# Substitutions at the interface of a nanobody and an Imm33 protein

The target, a bacterial immunity protein containing an Imm33 domain: MNNFGFVFATKMLVEGRRKVRFMYREQPDDHNDSGWRFFCGDEDQEYADNPDNIAIFDINTILEIDDSILPLLNSPFGTAFEREDENAPFEVSKDFAFDEEDD

The starting binder, a 126-residue nanobody (VHH): QVQLVESGGGLVQAGGSLRLSCAASGRTSGITIMGWYRQAPGKQRELVAAISKGDSTIYGDFVKGRFTISRGNAKNTVYLQMNSLSVEDTAVYYCAAQNLRISRGRIRFSSDMDYWGQGTQVTVSS

The site centred on target strand residues Phe6, Phe8 and Ile54 to Phe57, a hydrophobic surface bordered by acidic side chains. The binder covered it mainly with its second and third complementarity-determining regions (CDR2 and CDR3). Numbering is sequential along each chain, not by an antibody scheme.

All structures and binding changes were predicted computationally, and none was confirmed by measurement. Each design was built on and compared with the baseline, the best design up to that point.

## Design 1: p.Phe109Leu

Applied to the baseline, p.Phe109Leu in CDR3 was predicted to disfavor binding strongly. The original ring lay against target Phe6, Phe8 and Asp30, whereas the variant had no reliable bound model. Leucine may have been too small for this aromatic patch. The baseline stood.

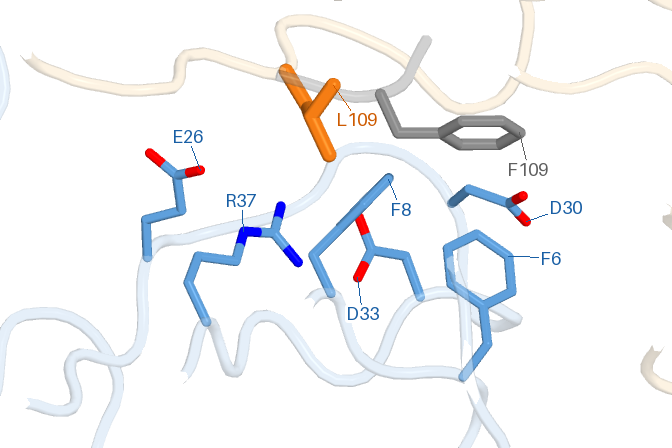
The p.Phe109Leu substitution, with the old side chain gray, the new one orange, and target residues including Phe6, Phe8 and Asp30 blue. These views use one predicted model apiece and draw its polar contacts as dashes; the text counts only contacts that most of the models share.

## Design 2: p.Ser52Val and p.Ile102Met

With p.Ser52Val in CDR2 and p.Ile102Met in CDR3, predicted affinity fell sharply. Binder Ser52 had touched target Ala55, and binder Ile102 had rested on target Asp49, Pro51 and Ile54. The variant could not be placed with confidence, so the cause remained unresolved. Both substitutions were dropped.

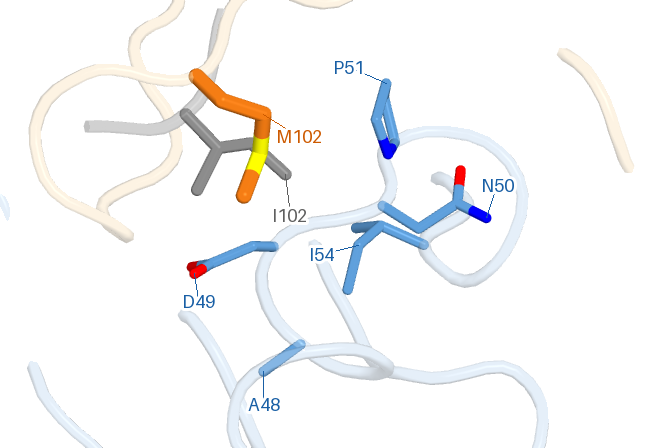
The p.Ile102Met substitution beside target Asp49, Pro51 and Ile54.

## Design 3: p.Ser56Lys and p.Arg104Glu

When the binder took on p.Ser56Lys and p.Arg104Glu, its modelled engagement was severely impaired. In CDR2, Ser56 had touched target Phe57 and hydrogen-bonded to the backbone of target Ile56; in CDR3, Arg104 had grazed target Phe96, Asp99 and Glu100. No dependable complex emerged, and neither change was kept. Lysine may have disrupted the hydrogen bond, or glutamate may have repelled the acidic tail.

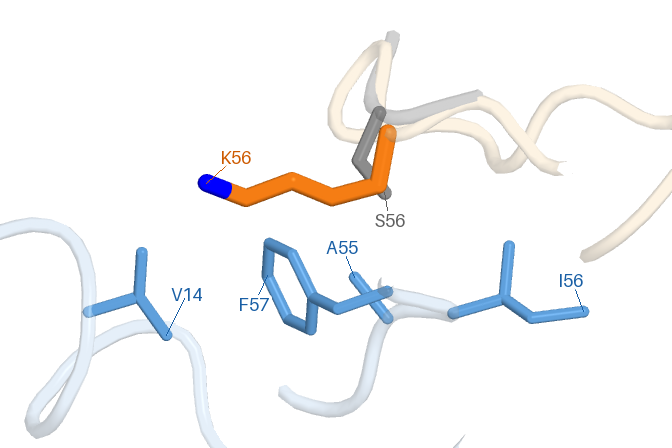
The p.Ser56Lys substitution, overlaid on the earlier design's pose, near target Ile56 and Phe57.

## Design 4: p.Gly54Glu and p.Ile58Val

The CDR2 pair p.Gly54Glu and p.Ile58Val was evaluated, and the prediction was highly unfavorable. Binder Gly54 had brushed target Lys11, while binder Ile58 had covered target Phe6, Ile56 and Phe57. The variant's binding mode was uncertain, and it was discarded. Replacing glycine can restrict a loop's backbone, but that effect was not isolated.

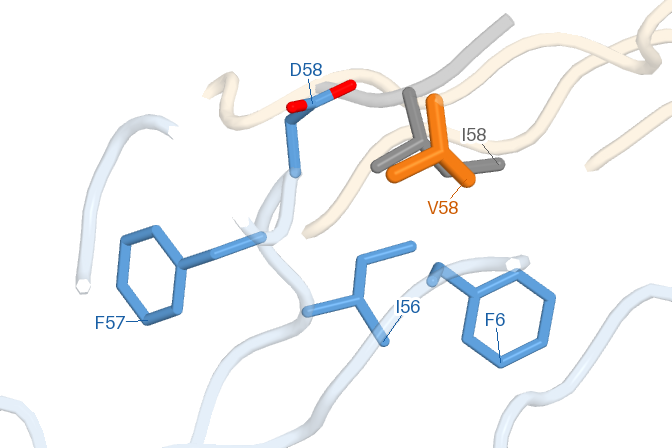
The p.Ile58Val substitution beside target Phe6, Ile56 and Phe57.

## Design 5: p.Arg106Lys and p.Ser111Gly

The CDR3 variant with p.Arg106Lys and p.Ser111Gly was modelled as a badly compromised binder. Binder Arg106 had formed a salt bridge with target Glu26, leaned on target Phe96 and Phe98, and hydrogen-bonded to the latter's backbone. Binder Ser111 had touched target Asp30 and made a backbone hydrogen bond to target Asp29.

No trustworthy pose was found, and the baseline stood. Either losing arginine's flat guanidinium group or loosening the loop with glycine could have been responsible.

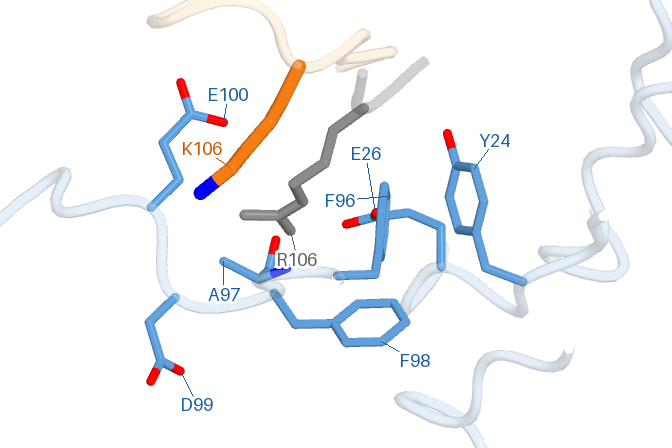
The p.Arg106Lys substitution, overlaid on the earlier design's pose, near target Glu26, Phe96 and Phe98.

## Design 6: p.Thr32Asp

When p.Thr32Asp was applied to CDR1, predicted binding went up. Threonine had rested on target Pro51; aspartate instead lay near the like charge of target Asp52, which did not explain the gain. A new contact between binder Ser52 and target Ile56 suggested an indirect effect. This design became the baseline.

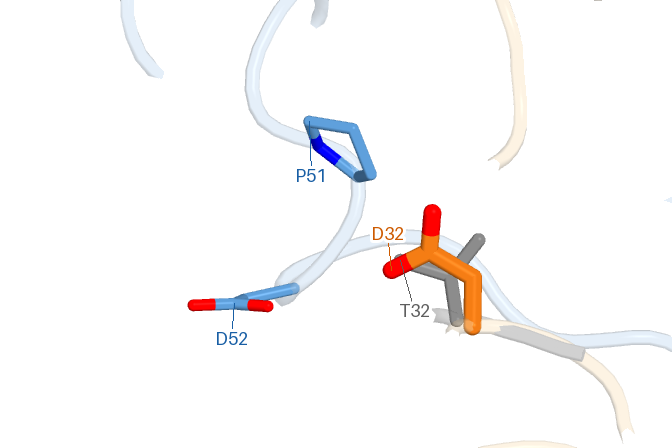
The p.Thr32Asp substitution beside target Pro51 and Asp52.

## Design 7: p.Ile58Val and p.Arg101Lys

Applied together, p.Ile58Val and p.Arg101Lys were predicted to be about binding-neutral. Valine kept the CDR2 contacts with target Phe6, Ile56 and Phe57. In CDR3, Arg101 had lacked a steady partner, whereas lysine formed a salt bridge with target Asp102. Elsewhere, target Asp30 gained a hydrogen bond from binder Tyr37 but lost contact with binder Phe109 and Ser111. Gains and losses may have cancelled, and the pair was not adopted.

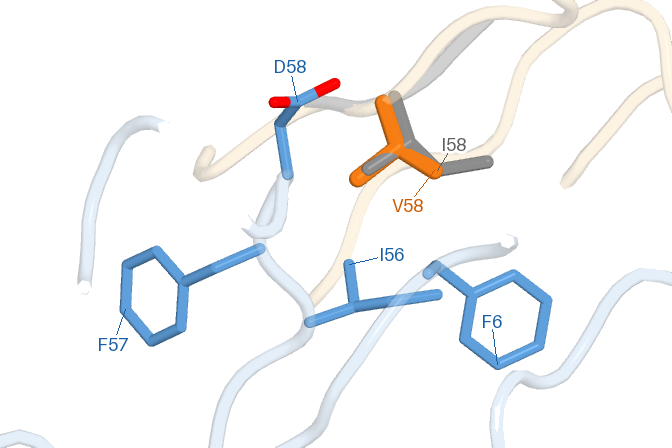
The p.Ile58Val substitution with target Phe6, Ile56, Phe57 and Asp58.

## Design 8: p.Gly105Ala and p.Phe109Trp

With p.Gly105Ala and p.Phe109Trp in CDR3, predicted affinity fell. Alanine retained the backbone hydrogen bonds to target Tyr24 and Asp49 and reached target Phe39. Tryptophan kept phenylalanine's partners, touched target Asp33 and hydrogen-bonded to target Asp30. These added contacts did not explain the decline, although extra bulk may have strained the loop. Neither substitution was kept.

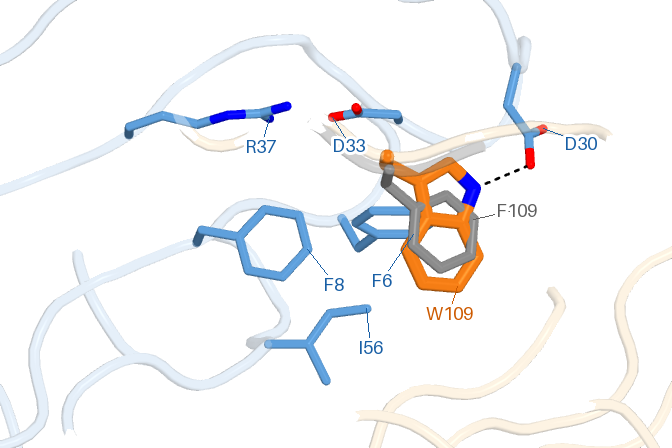
The p.Phe109Trp substitution among target Phe6, Phe8, Asp30 and Asp33.

## Design 9: p.Ser52Met and p.Ser103Asn

When the binder took on p.Ser52Met and p.Ser103Asn, its modelled engagement was enhanced. In CDR2, methionine gave up serine's hydrogen bond to the target Ile56 backbone, but extended the packing from target Ala55 and Ile56 to include Phe8 and Ile54. In CDR3, Ser103 had only skimmed target Asp49 and Glu101, whereas asparagine hydrogen-bonded to target Asp102.

Methionine's long, flexible chain plausibly suited the hydrophobic strands, though its contribution was not isolated. Both substitutions entered the baseline.

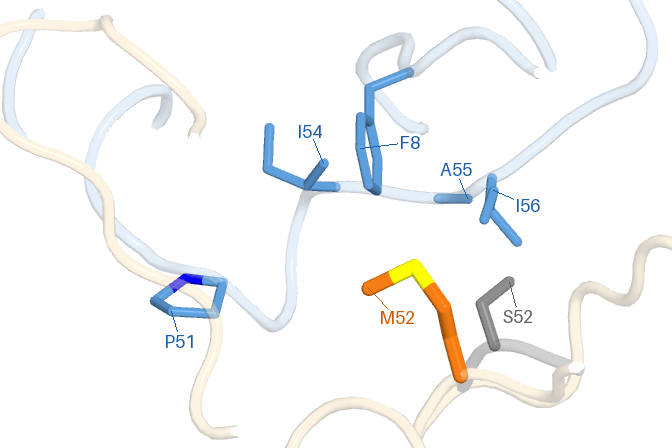
The p.Ser52Met substitution beside target Phe8, Ile54, Ala55 and Ile56.

## Design 10: p.Lys53Val and p.Arg108Lys

The pair p.Lys53Val and p.Arg108Lys received a strongly unfavorable prediction. In CDR2, valine lost lysine's salt bridge to target Asp52. In CDR3, Lys108 formed one with target Glu26, which arginine had only grazed. Binder Ile33, Leu47 and Met52 also lost contact with target Phe8, Phe6 and Ile54, respectively. The new charge pair apparently could not offset these losses, and the baseline stood.

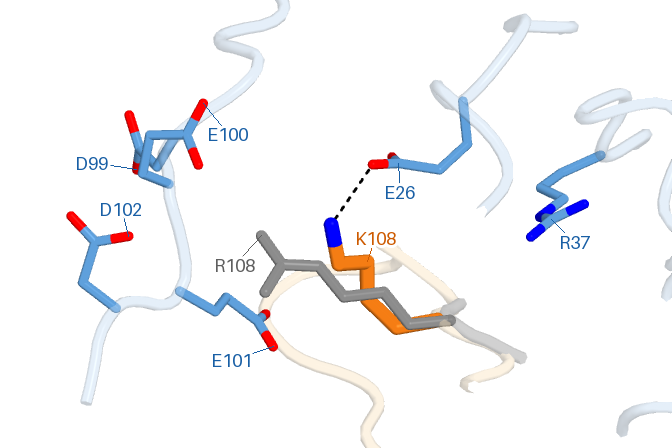
The p.Arg108Lys substitution near target Glu26, Arg37 and Asp99 to Asp102.

## Design 11: p.Asp32Trp and p.Arg106Trp

The variant with p.Asp32Trp and p.Arg106Trp was modelled as a much poorer binder. In CDR1, Asp32 had lain on target Pro51; in CDR3, Arg106 had engaged target Glu26, Phe96, Phe98 and the Asp99 backbone. No credible complex was obtained, and both changes were dropped. Tryptophan could not supply arginine's salt bridge, and either large ring may have crowded the interface.

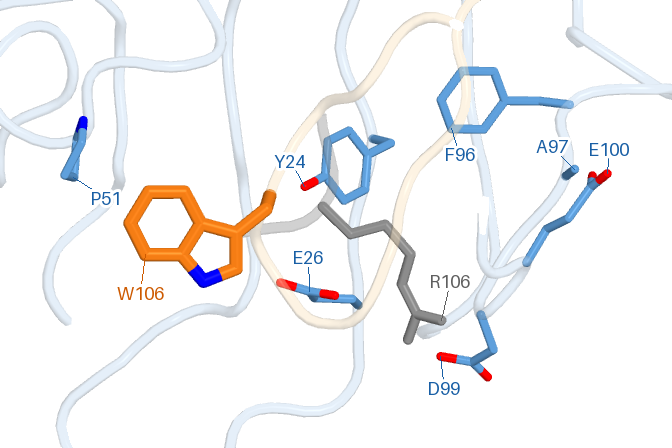
The p.Arg106Trp substitution near target Tyr24, Glu26 and Phe96.

## Design 12: p.Phe109Leu

When p.Phe109Leu was applied to the current baseline, predicted binding went down steeply. Leucine still met target Phe6 and Phe8 but no longer reached Asp30, and binder Ser111 lost its backbone hydrogen bond to target Asp29. Together with design 1, this suggested that the phenyl ring helped seat this end of CDR3. Phenylalanine was retained.

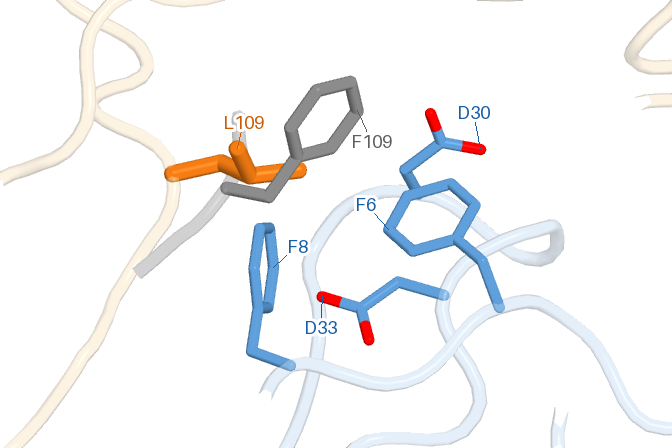
The p.Phe109Leu substitution with target Phe6, Phe8, Asp30 and Asp33.

## Design 13: p.Asn99Ala and p.Arg101Lys

Applied to CDR3, p.Asn99Ala and p.Arg101Lys were predicted to favor binding. Binder position 99 had no lasting target contact before or after, while Lys101, unlike arginine, touched target Asp103. Because the lysine had also appeared in the neutral design 7, alanine may have helped through loop shape, but the contacts could not settle this. Both were carried forward.

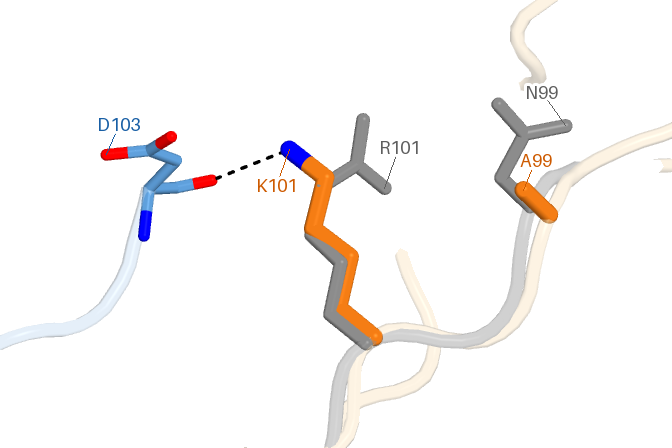
The p.Arg101Lys and p.Asn99Ala substitutions with target Asp103.

## Design 14: p.Asn103Arg

With p.Asn103Arg in CDR3, expected affinity fell. In this baseline, asparagine only brushed target Asp49; arginine added glancing contacts with target Glu101 and Asp102 but no salt bridge. The contacts did not explain the loss, but positive charge near the acidic tail was evidently no guarantee of a gain. Asparagine stayed.

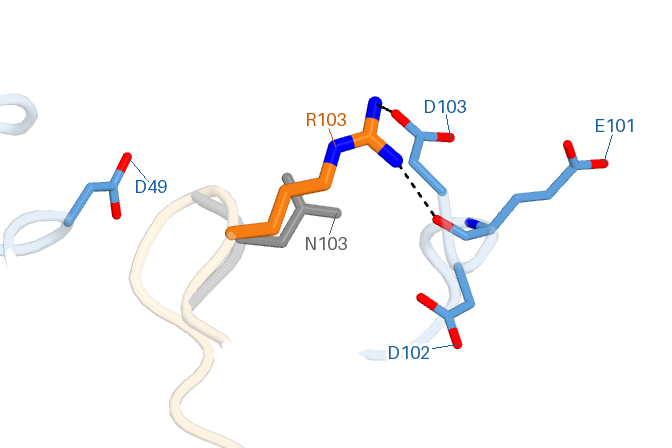
The p.Asn103Arg substitution near target Asp49, Glu101 and Asp102.

## Design 15: p.Ile33Phe and p.Phe109Asp

When the binder took on p.Ile33Phe in CDR1 and p.Phe109Asp in CDR3, its modelled engagement was greatly impaired. Both original residues had touched target Phe8, and the variant could not be positioned reliably. Aspartate probably suited neither the aromatic patch nor nearby target Asp30, although bulk at binder position 33 may also have mattered. The pair was discarded.

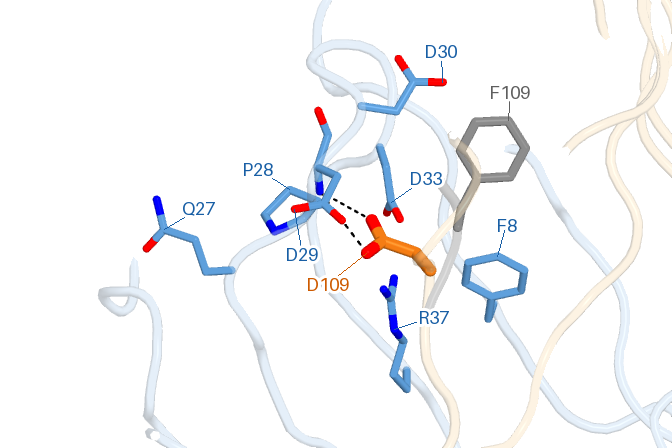
The p.Phe109Asp substitution near target Phe8, Asp29, Asp30 and Asp33.

## Design 16: p.Gly105Glu

The CDR3 substitution p.Gly105Glu was evaluated, and the prediction was very unfavorable. The backbone hydrogen bonds to target Tyr24 and Asp49 survived, and glutamate touched target Ala48. However, binder Ile33 and Met52 lost contact with target Phe8, and Met52 also left target Ile54. Bulk and negative charge near target Asp49 may have displaced the binder. Glycine was kept.

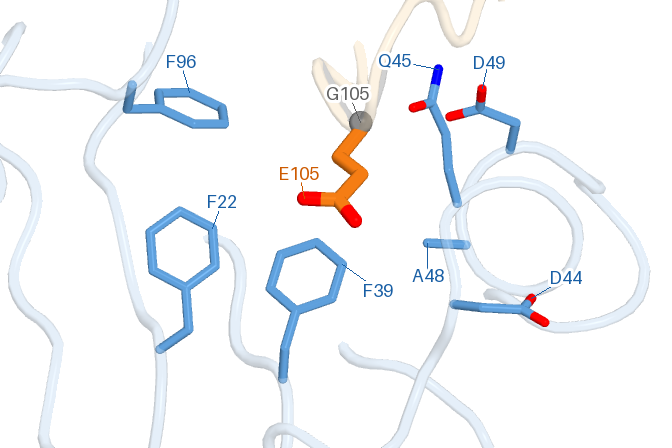
The p.Gly105Glu substitution among target Phe39, Gln45, Ala48 and Asp49.

## Design 17: p.Ile58Val and p.Gln98Phe

When p.Ile58Val in CDR2 and p.Gln98Phe in CDR3 were applied, computed binding went up. Valine preserved the contacts with target Phe6, Ile56 and Phe57, and binder position 98 had no steady partner in either form. In the binder framework, Tyr37 and the Leu47 backbone gained hydrogen bonds to target Asp30 and Asn32, respectively, and Gln44 met target His31. Losses included a salt bridge between binder Arg108 and target Glu26.

The benefit seemed indirect and could not be assigned to either substitution alone. Both were adopted.

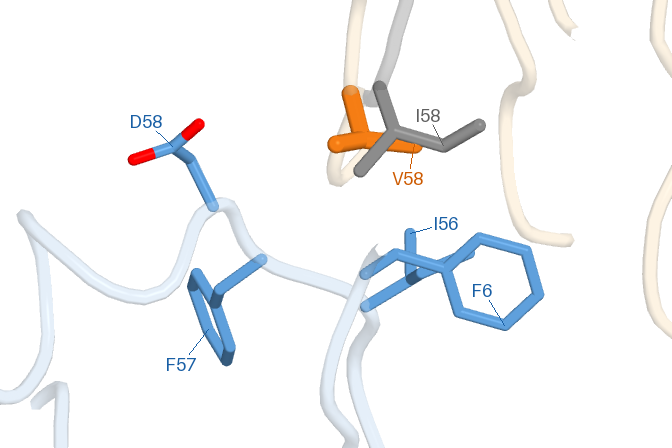
The p.Ile58Val substitution alongside target Phe6, Ile56 and Phe57.

## The final design and the target's preferences

Design 17 was the best overall, with a confidently modelled interface and far better predicted binding than the start. It carried p.Thr32Asp, p.Ser52Met, p.Ile58Val, p.Gln98Phe, p.Asn99Ala, p.Arg101Lys and p.Ser103Asn.

Its sequence: QVQLVESGGGLVQAGGSLRLSCAASGRTSGIDIMGWYRQAPGKQRELVAAIMKGDSTVYGDFVKGRFTISRGNAKNTVYLQMNSLSVEDTAVYYCAAFALKINRGRIRFSSDMDYWGQGTQVTVSS

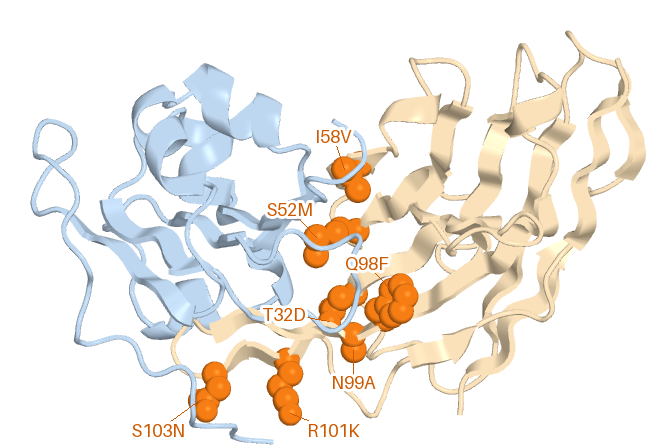
The final complex, with the target pale blue, the binder pale orange, and side chains that differ from the start as orange spheres.

The predictions favored hydrophobic coverage of the target's strands by binder Ile33, Leu47, Met52, Leu100, Ile107 and Phe109, with valine or isoleucine at position 58. Phenylalanine at binder position 109 was the clearest preference: leucine alone was very costly, and tryptophan and aspartate appeared only in unfavorable pairs.

Around this core, they favored a CDR3 held by backbone hydrogen bonds from Gly105 and Ile107, with no side chain added at 105. They also favored keeping binder Lys53 and Arg106 opposite target Asp52 and Glu26, and a small hydrogen-bonding residue at binder position 56, although that evidence came from paired substitutions.

They disfavored arginine at binder position 103, despite the target's acidity, and glutamate at 105. Extra contacts alone did not ensure better predicted binding, and the more promising course was to extend hydrophobic coverage while preserving the fit of CDR3.